The target is a DUF2690 domain-containing protein from Streptomyces, possibly just one domain of it.

Target sequence: MTLAGAGTASAGTGPRPAPADAPARAAAGAPTEAGNPLSARALEAGVCADAYQIGTTSYAYRGTEQIASVKQFYSPECDENYGYVWVWKSFLDKKIKFDLQVGVWSYDRSTLLGVRREYDSLNQEFWGNGADTVDDCTSGDGTLTIASEPGSYAARTSKRC

The binder is a small helical protein with a loop at its start.

Starting binder sequence: RFPEYSDAAFYRSMLENSAPFLGRSGPEAREVYEDLRDQVADLADKDPEIRALLEELERKLAQ

Folding the sequences together gives this model.
């Protein structure tokens, strides 16, 4: 969609040919707190396009602030579960680098699957790899750690069987 | 760089980190506490340390 010639693309005036790749990528694959399986990072993790959230969102807390949302996703087409973490802008604005682990906890196997990790990050969006756990009871699982602080900031979503 | 995974260690950390939020977050705090309690219910029946943490969180709600 062009911005300059785009008196056609949206209500009101539409002026903006930014580089086609940048605007199209932002519009088509923009990450959201709700989770966008079409985002660039979801594609890198192998998240299937039909994935949708199951269970409730849980939150990680640091002091009196919520700093991240944790969700679980399910793809019926790919028959997989995925963990998802969204780090809140209010925390990102502090510019504190963190380590992030995301995955799916299987209660049946007592282990974390579909795990991805990122170290020394300031990114907002994190997806786990696909987990072959749809026949298990599972939760989305997220852990955030900061090198200068003891402990971890973590949450699991509601258990789904 | 991440804690060793066991259910008890994970949930202890999660419960401990929620305590300041529960003491200061106003009307949503009860709902957050109830979700945490429901998540750890089976473990709390078997682990006195987890049960004690839930009791502490409930006291935070009363502040």
């Amino acid at each position: 969609m062009t911005l300059a010639g785009a008196g056609t693309a949206s209500a009101g005036t539409g002026p903006r040919p930014a580089p086609a790749d940048a605007p199209a990528r932002a519009a088509a694959g923009a990450p959201t707190e709700a989770g966008n399986p079409l985002s660039a990072r979801a594609l890198e993790a192998g998240v299937c396009a039909d994935a949708y959230q199951i269970g409730t969102t849980s939150y990680a807390y640091r002091g009196t602030e919520q700093i991240a949302s944790v969700k679980q996703f399910y793809s019926p087409e790919c028959d997989e579960n995925y963990g998802y973490v969204w780090v809140w802008k209010s925390f990102l604005d502090k510019k504190i680098k963190f380590d992030l682990q995301v995955g799916v906890w299987s209660y049946d196997r007592s282990t974390l699957l579909g795990v991805r990790r990122e170290y020394d990050s300031l990114n907002q969006e994190f997806w786990g790899n696909g987990a072959d756990t749809v026949d298990d009871c599972t939760s989305g699982d997220g852990t955030l750690t900061i090198a200068s602080e003891p402990g971890s900031y973590a949450a699991r979503t509601s258990k789904r069987c | 760089r991440f804690p060793e995974y066991s259910d008890a260690a994970f949930y202890r950390s999660m419960l401990e980190n929620s305590a300041p939020f529960l003491g200061r977050s106003g009307p949503e705090a009860r709902e957050v506490y109830e979700d945490l309690r429901d998540q750890v219910a089976d473990l709390a029946d078997k682990d006195p340390e987890i049960r004690a943490l839930l009791e502490e969180l409930e006291r935070k709600l009363a502040q």

In the starting design, the opening loop and helix 1 did most of the work. The binder's F2 lay against the target's D99, L100, Q101, R117, Y119, T143 and T145, while R1 formed salt bridges with D99 and D120. Further along the loop, D7 paired with the target's R156 and hydrogen-bonded to W105. On helix 1, F10 rested on D141, A154, A155 and R156; S13 and N17 hydrogen-bonded around S152; and F21 covered Y61, T64 and Q66. Helix 2 added only V32, against Y61. Every structure and every change in binding described here was computed, by a structure prediction model judging each variant's interface, and none was measured. Each mutant was compared with the best design so far, the reference.

The first mutant carried F21L, near the end of helix 1. Its predicted binding was weaker, so the reference stayed as it was. F21 had covered the target's Y61, T64 and Q66, with a backbone-to-backbone hydrogen bond to G63. With leucine there, the model no longer placed the binder confidently, leaving no new contacts to read. Leucine is also greasy, so the loss of the aromatic ring is the likely cost.

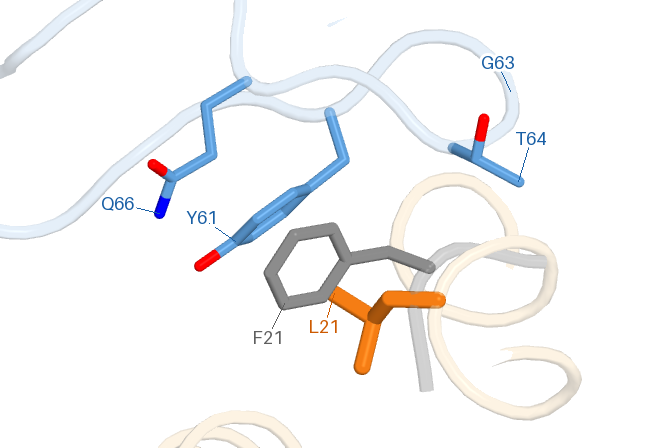
F21L, with the variant laid onto the earlier design's pose, near the target's Y61, G63, T64 and Q66; the old side chain is gray, the new one orange and the target's residues blue. These views use one predicted model apiece and draw its polar contacts as dashes; a bond that most other predictions lack is treated as absent in the text.

Next came F2R + S18Y, one replacement in the opening loop and one in helix 1. This mutant underperformed the reference in silico by a wide margin and was dropped. F2 had its broad contact from D99 to T145, whereas S18 only grazed Y61. Neither new side chain had a reliable position. Arginine brings a positive charge near the target's R117, one possible cost, but the pair cannot be separated.

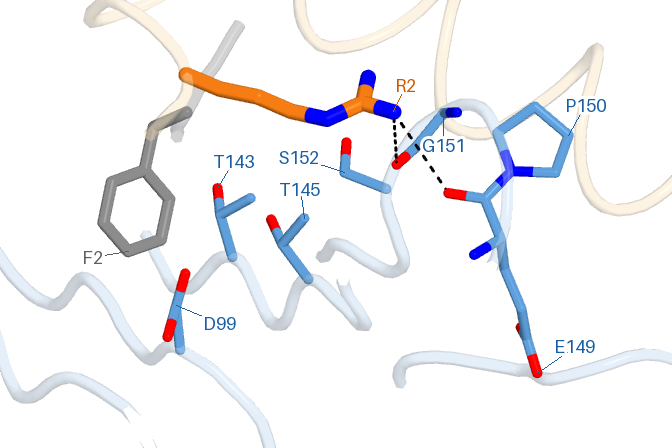
F2R, with the target's D99, T143, T145, E149, P150, G151 and S152.

S18A changed the same helix 1 position on its own. Predicted binding was far stronger, and this mutant became the new reference. The serine had made only marginal contact with the target's Y61; the alanine settled against it. Elsewhere, the binder's F21 gained contact with E65, and N17 gave up its contact with Y153. A small nonpolar side chain probably suits the face of Y61 better than a hydroxyl does.

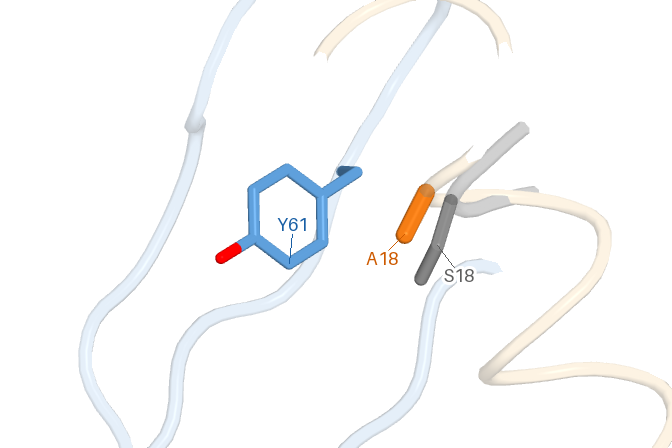
S18A, with the target's Y61.

The following mutant combined F2N + P3Q + S13Q, two loop replacements and one in helix 1. Predicted binding was essentially unchanged, and the reference was kept. The pose shifted: N2 held no lasting contact, R1 lost its salt bridge with D99 and its contact with Y119, and Q3 left S152 for a glancing touch on S110. In return, Q13 rested on S152 and hydrogen-bonded to both its side chain and its backbone. Those polar gains may have offset the losses, though the combination cannot show it.

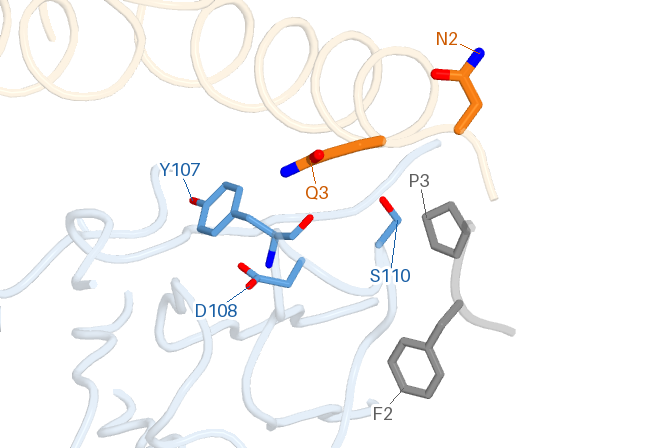
F2N and P3Q, with the old binder laid onto the new pose, near the target's Y107, D108 and S110.

Y5D + F10L + M14F altered one loop residue and two on helix 1. The mutant showed weaker predicted binding and was not carried forward. Y5 had hydrogen-bonded to the target's S152; D5 merely brushed W105. L10 kept A154, A155 and R156 but lost D141, and F14 no longer held A155. As the pose shifted, D7 and Y11 lost their hydrogen bonds to W105 and Y107, and P3 left S152. New contacts from S6 to W105, and from S13 to the backbone of S152 and A154, evidently did not compensate. Which replacement did the harm is unresolved.

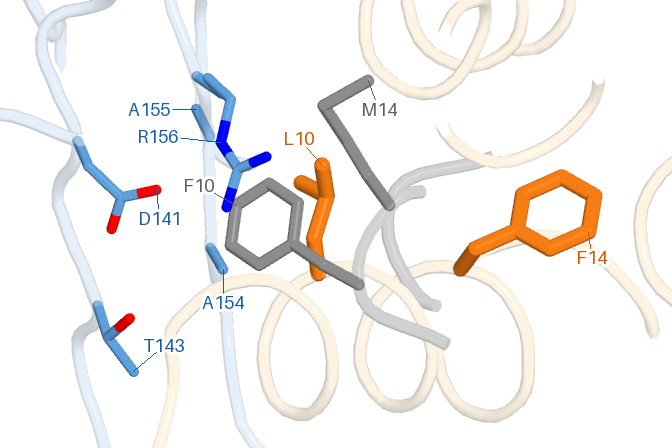
F10L and M14F, with the target's D141, T143, A154, A155 and R156.

In P3L + Q39N, the first replacement was in the loop and the second on helix 2. It underperformed in silico, leaving the reference in place. L3 lost the contact P3 had made with the target's S152, while N39 kept the hydrogen bond that Q39 had made to the backbone of R156. The visible loss is therefore at position 3, but the contacts do not prove that it caused the drop.

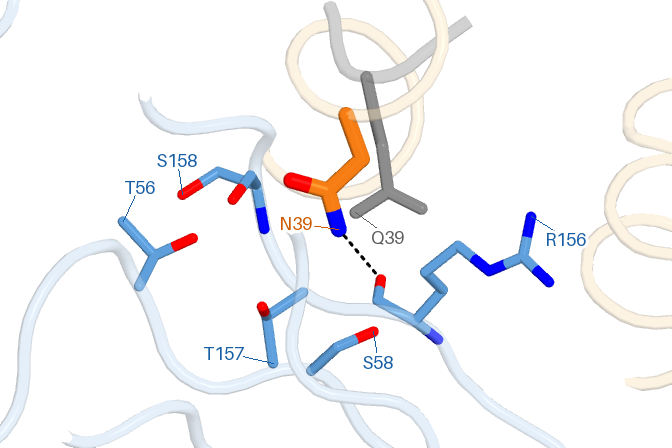
Q39N, with the target's T56, S58, R156, T157 and S158.

F2Q + F10D + A18G touched the loop once and helix 1 twice. Predicted binding was far weaker, and the reference stood. Before the change, F2 had its wide contact, F10 lay on D141, A154, A155 and R156, and A18 rested on Y61. Afterward, none of the three could be placed with confidence. The new acid at position 10 would sit near the target's D141, so like charge is one plausible penalty among several entangled changes.

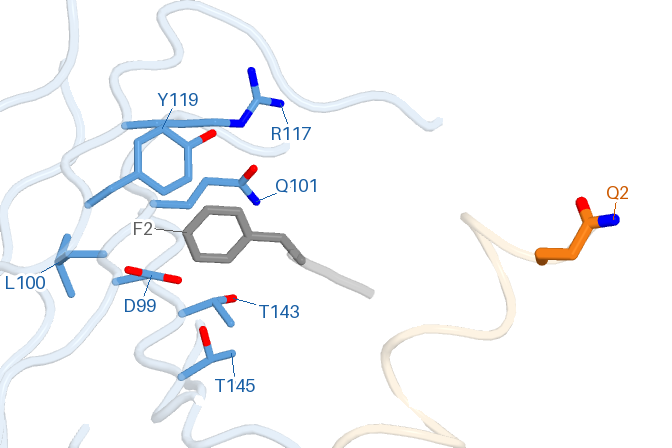
F2Q, with the variant laid onto the earlier design's pose, near the target's D99, L100, Q101, R117, Y119, T143 and T145.

D7E lengthened an acidic side chain in the loop. The mutant came out level with the reference, which did not change. D7 had hydrogen-bonded to W105 and formed a salt bridge with R156; E7 gave up both and lay against the target's Y107 instead. The new contact may roughly have paid for the old ones, since the charge itself was preserved.

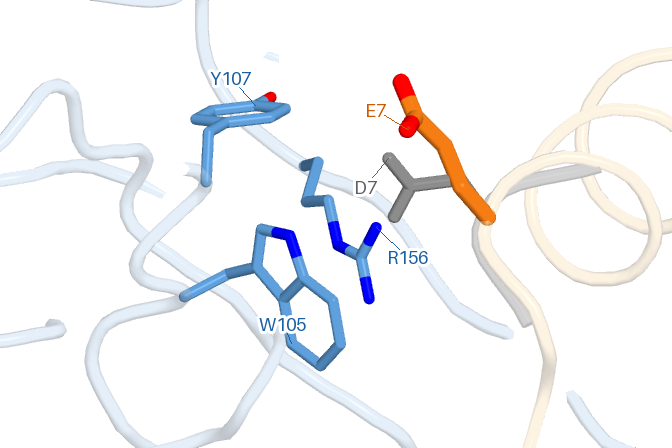
D7E, with the target's W105, Y107 and R156.

R1Y + F2Y + N17H replaced the first two loop residues and one on helix 1. This mutant fell far behind the reference in silico and was set aside. R1 had a salt bridge with D99 and contact with Y119, F2 its usual broad surface, and N17 a hydrogen bond to the backbone of S152. No trustworthy arrangement replaced them. Tyrosine at position 1 lacks the charge needed for that salt bridge, which may have contributed, but the three effects are mixed.

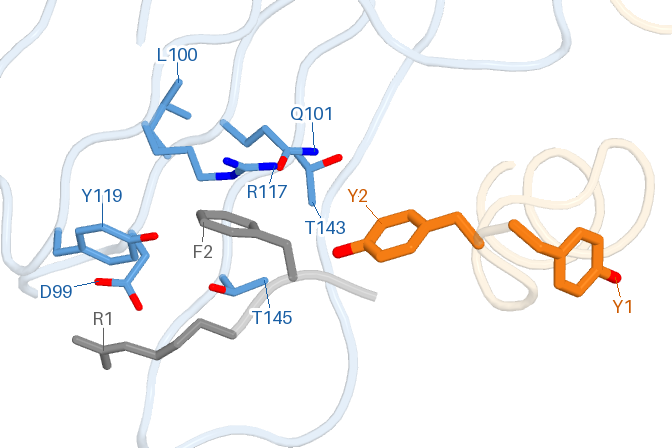
F2Y and R1Y, with the variant laid onto the earlier design's pose, near the target's D99, L100, Q101, R117, Y119, T143 and T145.

P20N + R24T changed two residues toward the end of helix 1. Predicted binding was much weaker, so the reference was retained. P20 had touched G63 and T64 on the target, and R24 had also lain against T64. The model was unsure where the replacements went. Threonine is shorter than arginine and uncharged, so it probably covers less of this edge, although P20N may matter just as much.

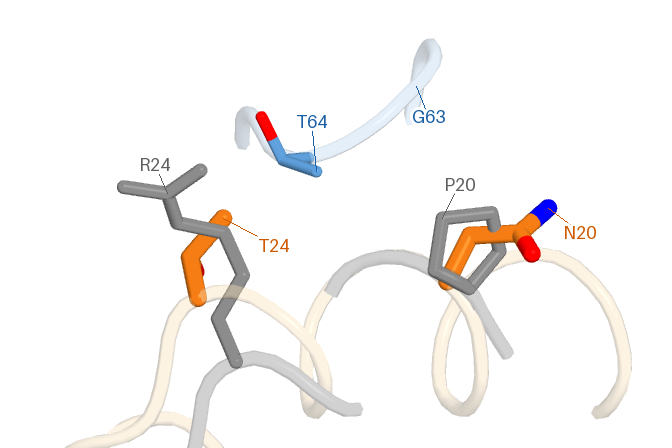
P20N and R24T, with the variant laid onto the earlier design's pose, near the target's G63 and T64.

Q39E was a single replacement on helix 2. Predicted binding was weaker, and the reference held. Q39 had hydrogen-bonded to the backbone of the target's R156; E39 only skimmed S58 and R156, and D7 also lost its hydrogen bond to W105. The likely reason is the loss of polar contact, which the new negative charge near R156 did not visibly make up.

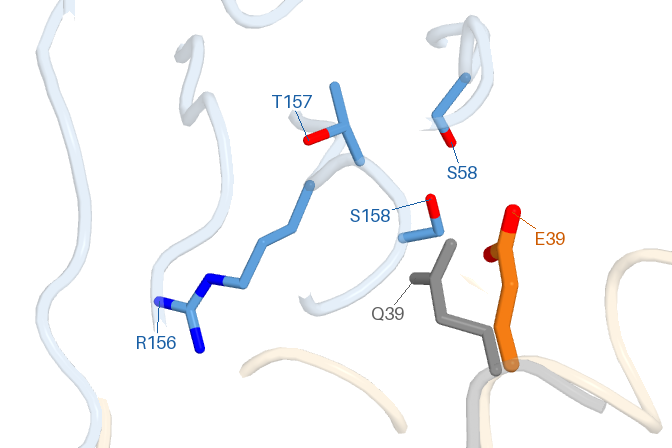
Q39E, with the target's S58, R156, T157 and S158.

Y11R swapped an aromatic residue on helix 1 for a charged one. The mutant matched the reference in silico, so nothing was carried forward. Y11 had hydrogen-bonded to Y107 and rested on R156; R11 instead brought like charge close to R156. P3 also lost S152, and D7 its hydrogen bond to W105. Against that, the binder's Y5 reached D141 and hydrogen-bonded to R156, and F10 touched G142. These gains may have balanced the repulsion.

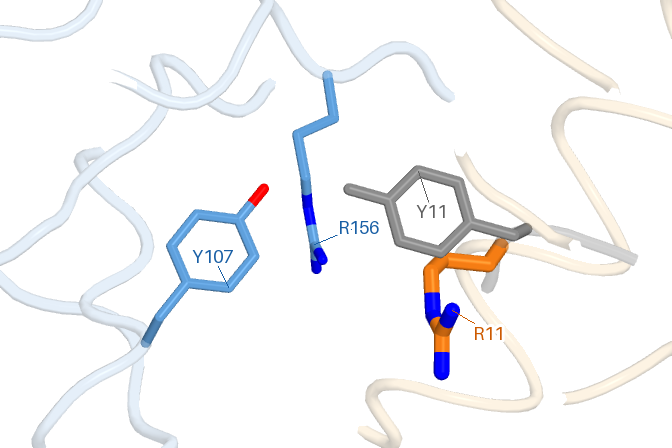
Y11R, with the target's Y107 and R156.

Y5Q + A9S + F10T changed one loop residue and two near the start of helix 1. Predicted binding was far stronger, and this mutant became the reference. Y5 had hydrogen-bonded to S152; Q5 lay on W105 and hydrogen-bonded to D141. T10 kept all of F10's neighbors, D141, A154, A155 and R156, and added hydrogen bonds to D141 and R156. S9 scarcely met R156. The backbones of S6 and D7 also hydrogen-bonded to R156, and D7 touched Y107, while D7's salt bridge with R156 and Q39's hydrogen bond to that residue's backbone disappeared. Polar side chains probably suit the charged pair D141 and R156, but the credit is shared.

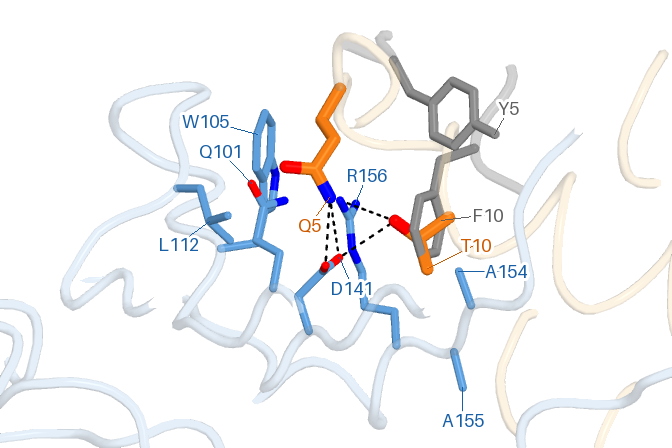
F10T and Y5Q, with the target's Q101, W105, L112, D141, A154, A155 and R156.

S9N + N17F + R24M spread three replacements along helix 1. It performed far worse in silico, and the reference remained. S9 had been nearly idle. N17 had touched Y61 and hydrogen-bonded to the backbone of S152, and R24 had lain on T64 with a hydrogen bond to its backbone. The mutant's pose was too uncertain to show what followed. A phenylalanine side chain cannot make N17's hydrogen bond, a likely but unisolated cost.

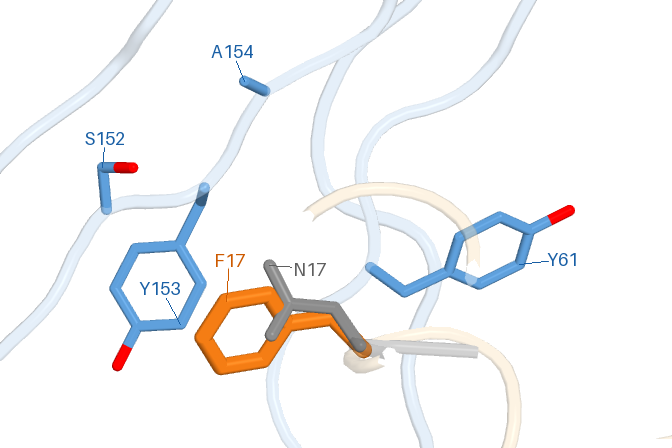
N17F, with the variant laid onto the earlier design's pose, near the target's Y61, S152, Y153 and A154.

S13I + L61A paired a helix 1 replacement with one on helix 3. Predicted binding was stronger, and the mutant became the reference. S13 had made only slight contact with S152 and A154; I13 lay firmly against the target's Y153 and A154. Position 61 had no lasting contact before or after. Q5 gained a hydrogen bond to Q101, and Q39 gained others to T56 and the backbone of T57. Greasy isoleucine beside Y153 and A154 is the likeliest source of the gain, though L61A was never tested alone.

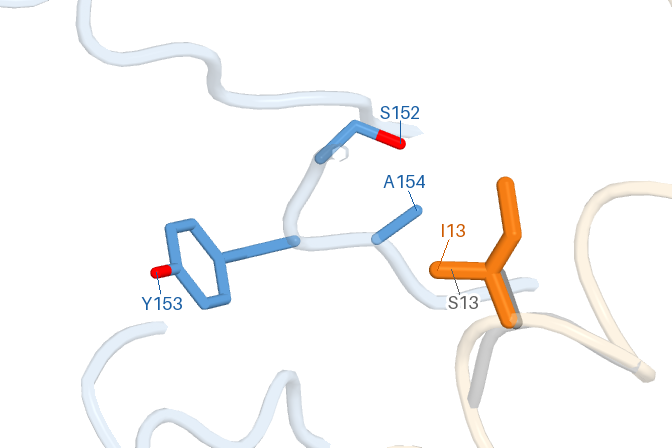
S13I, with the target's S152, Y153 and A154.

M14Q put a polar side chain on helix 1. Predicted binding held steady, and the reference did not move. Like M14, Q14 rested on Y61 and A155, and it added hydrogen bonds to S58 and to the backbone of Y59 and R156. Meanwhile Q39 lost its hydrogen bonds to T56 and to the backbone of T57 and S158, though it touched S158. One set of polar contacts seems to have been traded for another.

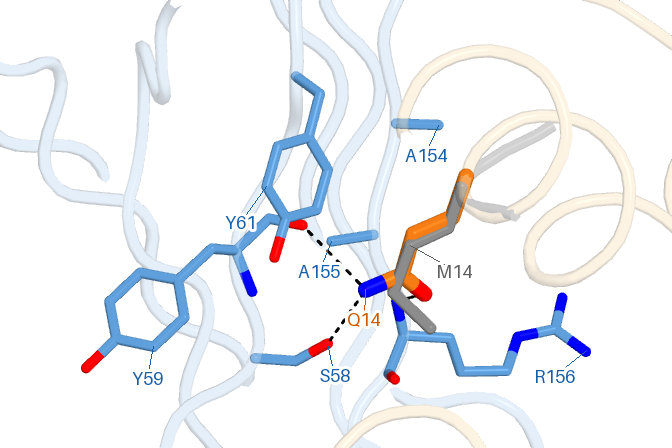
M14Q, with the target's S58, Y59, Y61, A154, A155 and R156.

D35Q neutralized an acid on helix 2. The mutant was on a par with the reference in silico and was not adopted. D35 had just grazed T57 and Y59; Q35 hydrogen-bonded to the backbone of T57. Elsewhere, Q5 lost its hydrogen bond to Q101, which may have cancelled the gain.

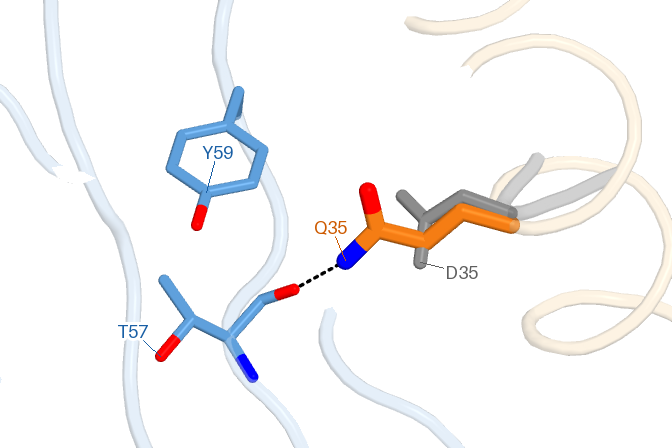
D35Q, with the target's T57 and Y59.

F2H + F21P + R24I replaced a loop residue and two near the end of helix 1. Predicted binding was far weaker, and the reference survived. F2 had its broad contact, F21 covered Y61, T64, E65 and Q66 with its backbone bond to G63, and R24 lay on T64. All three new positions were left unresolved. Proline removes the aromatic ring at position 21, a probable cost, but the other two changes could also have contributed.

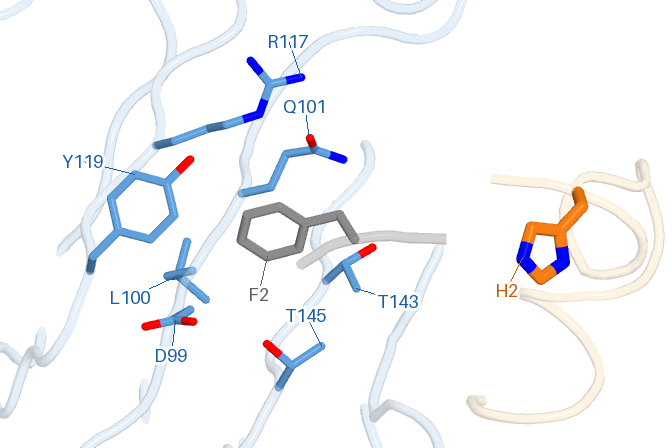
F2H, with the variant laid onto the earlier design's pose, near the target's D99, L100, Q101, R117, Y119, T143 and T145.

D7E + D35Q + Q39E combined one loop replacement with two on helix 2. The mutant neither gained nor lost in predicted binding, and the reference was kept. E7 lost D7's hydrogen bond to W105 but kept Y107 and the backbone bond to R156. Q35 hydrogen-bonded to the backbone of T57. E39 kept its hydrogen bonds to T56 and S58 but lost those to the backbone of T57 and S158. Q5 exchanged hydrogen bonds to Q101 and D141 for one to R156 and contact with L112, while Y11 left T157. Gains and losses appear to have roughly balanced.

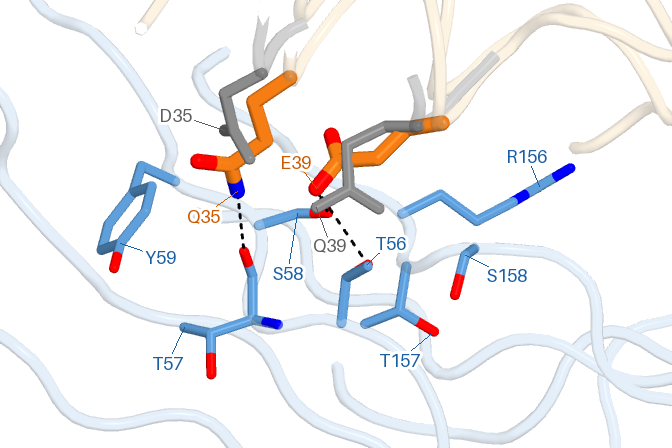
Q39E and D35Q, with the target's T56, T57, S58, Y59, R156, T157 and S158.

The overall best was therefore the mutant that introduced S13I + L61A, built on S18A and Y5Q + A9S + F10T. Its predicted binding was far stronger than the starting design's, with a confidently modelled interface.

Final binder sequence: RFPEQSDASTYRIMLENAAPFLGRSGPEAREVYEDLRDQVADLADKDPEIRALLEELERKAAQ

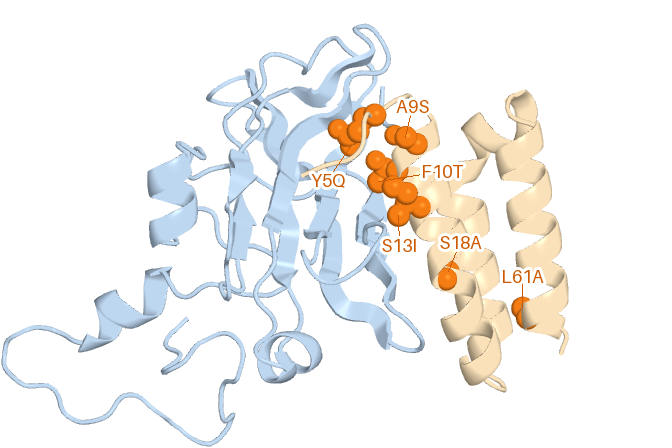
The whole final complex, with the target in pale blue, the binder in pale orange, and the side chains that differ from the start as orange spheres.

For this target, the predictions favor a binder whose opening loop and helix 1 carry the interface. The clearest lesson is at position 18, where alanine alone brought a large gain: a small nonpolar side chain suits the target's Y61. Position 21 favors an aromatic residue over Y61 and T64, since leucine alone weakened predicted binding. Position 13 seems to want a greasy side chain against Y153 and A154, and positions 5 and 10 polar ones that can hydrogen-bond around D141 and R156, though those gains came in combinations.

Position 2 is less settled. Phenylalanine made the widest contact, and mutants carrying arginine, glutamine, tyrosine or histidine there all did far worse, but always alongside other changes, and one with asparagine held level. Changes at N17 and R24 also appeared only in much weaker combinations, so keeping asparagine's hydrogen bond near S152 and arginine's contact with T64 is the cautious choice. Positions 7, 11, 14 and 35 tolerated the single replacements tried. At position 39, glutamine looks safer than glutamate, which was worse alone but neutral in a later combination. What to avoid, on these predictions, is trimming the ring at position 21 and, more tentatively, placing an acid near D141 or disturbing several contact residues of helix 1 at once.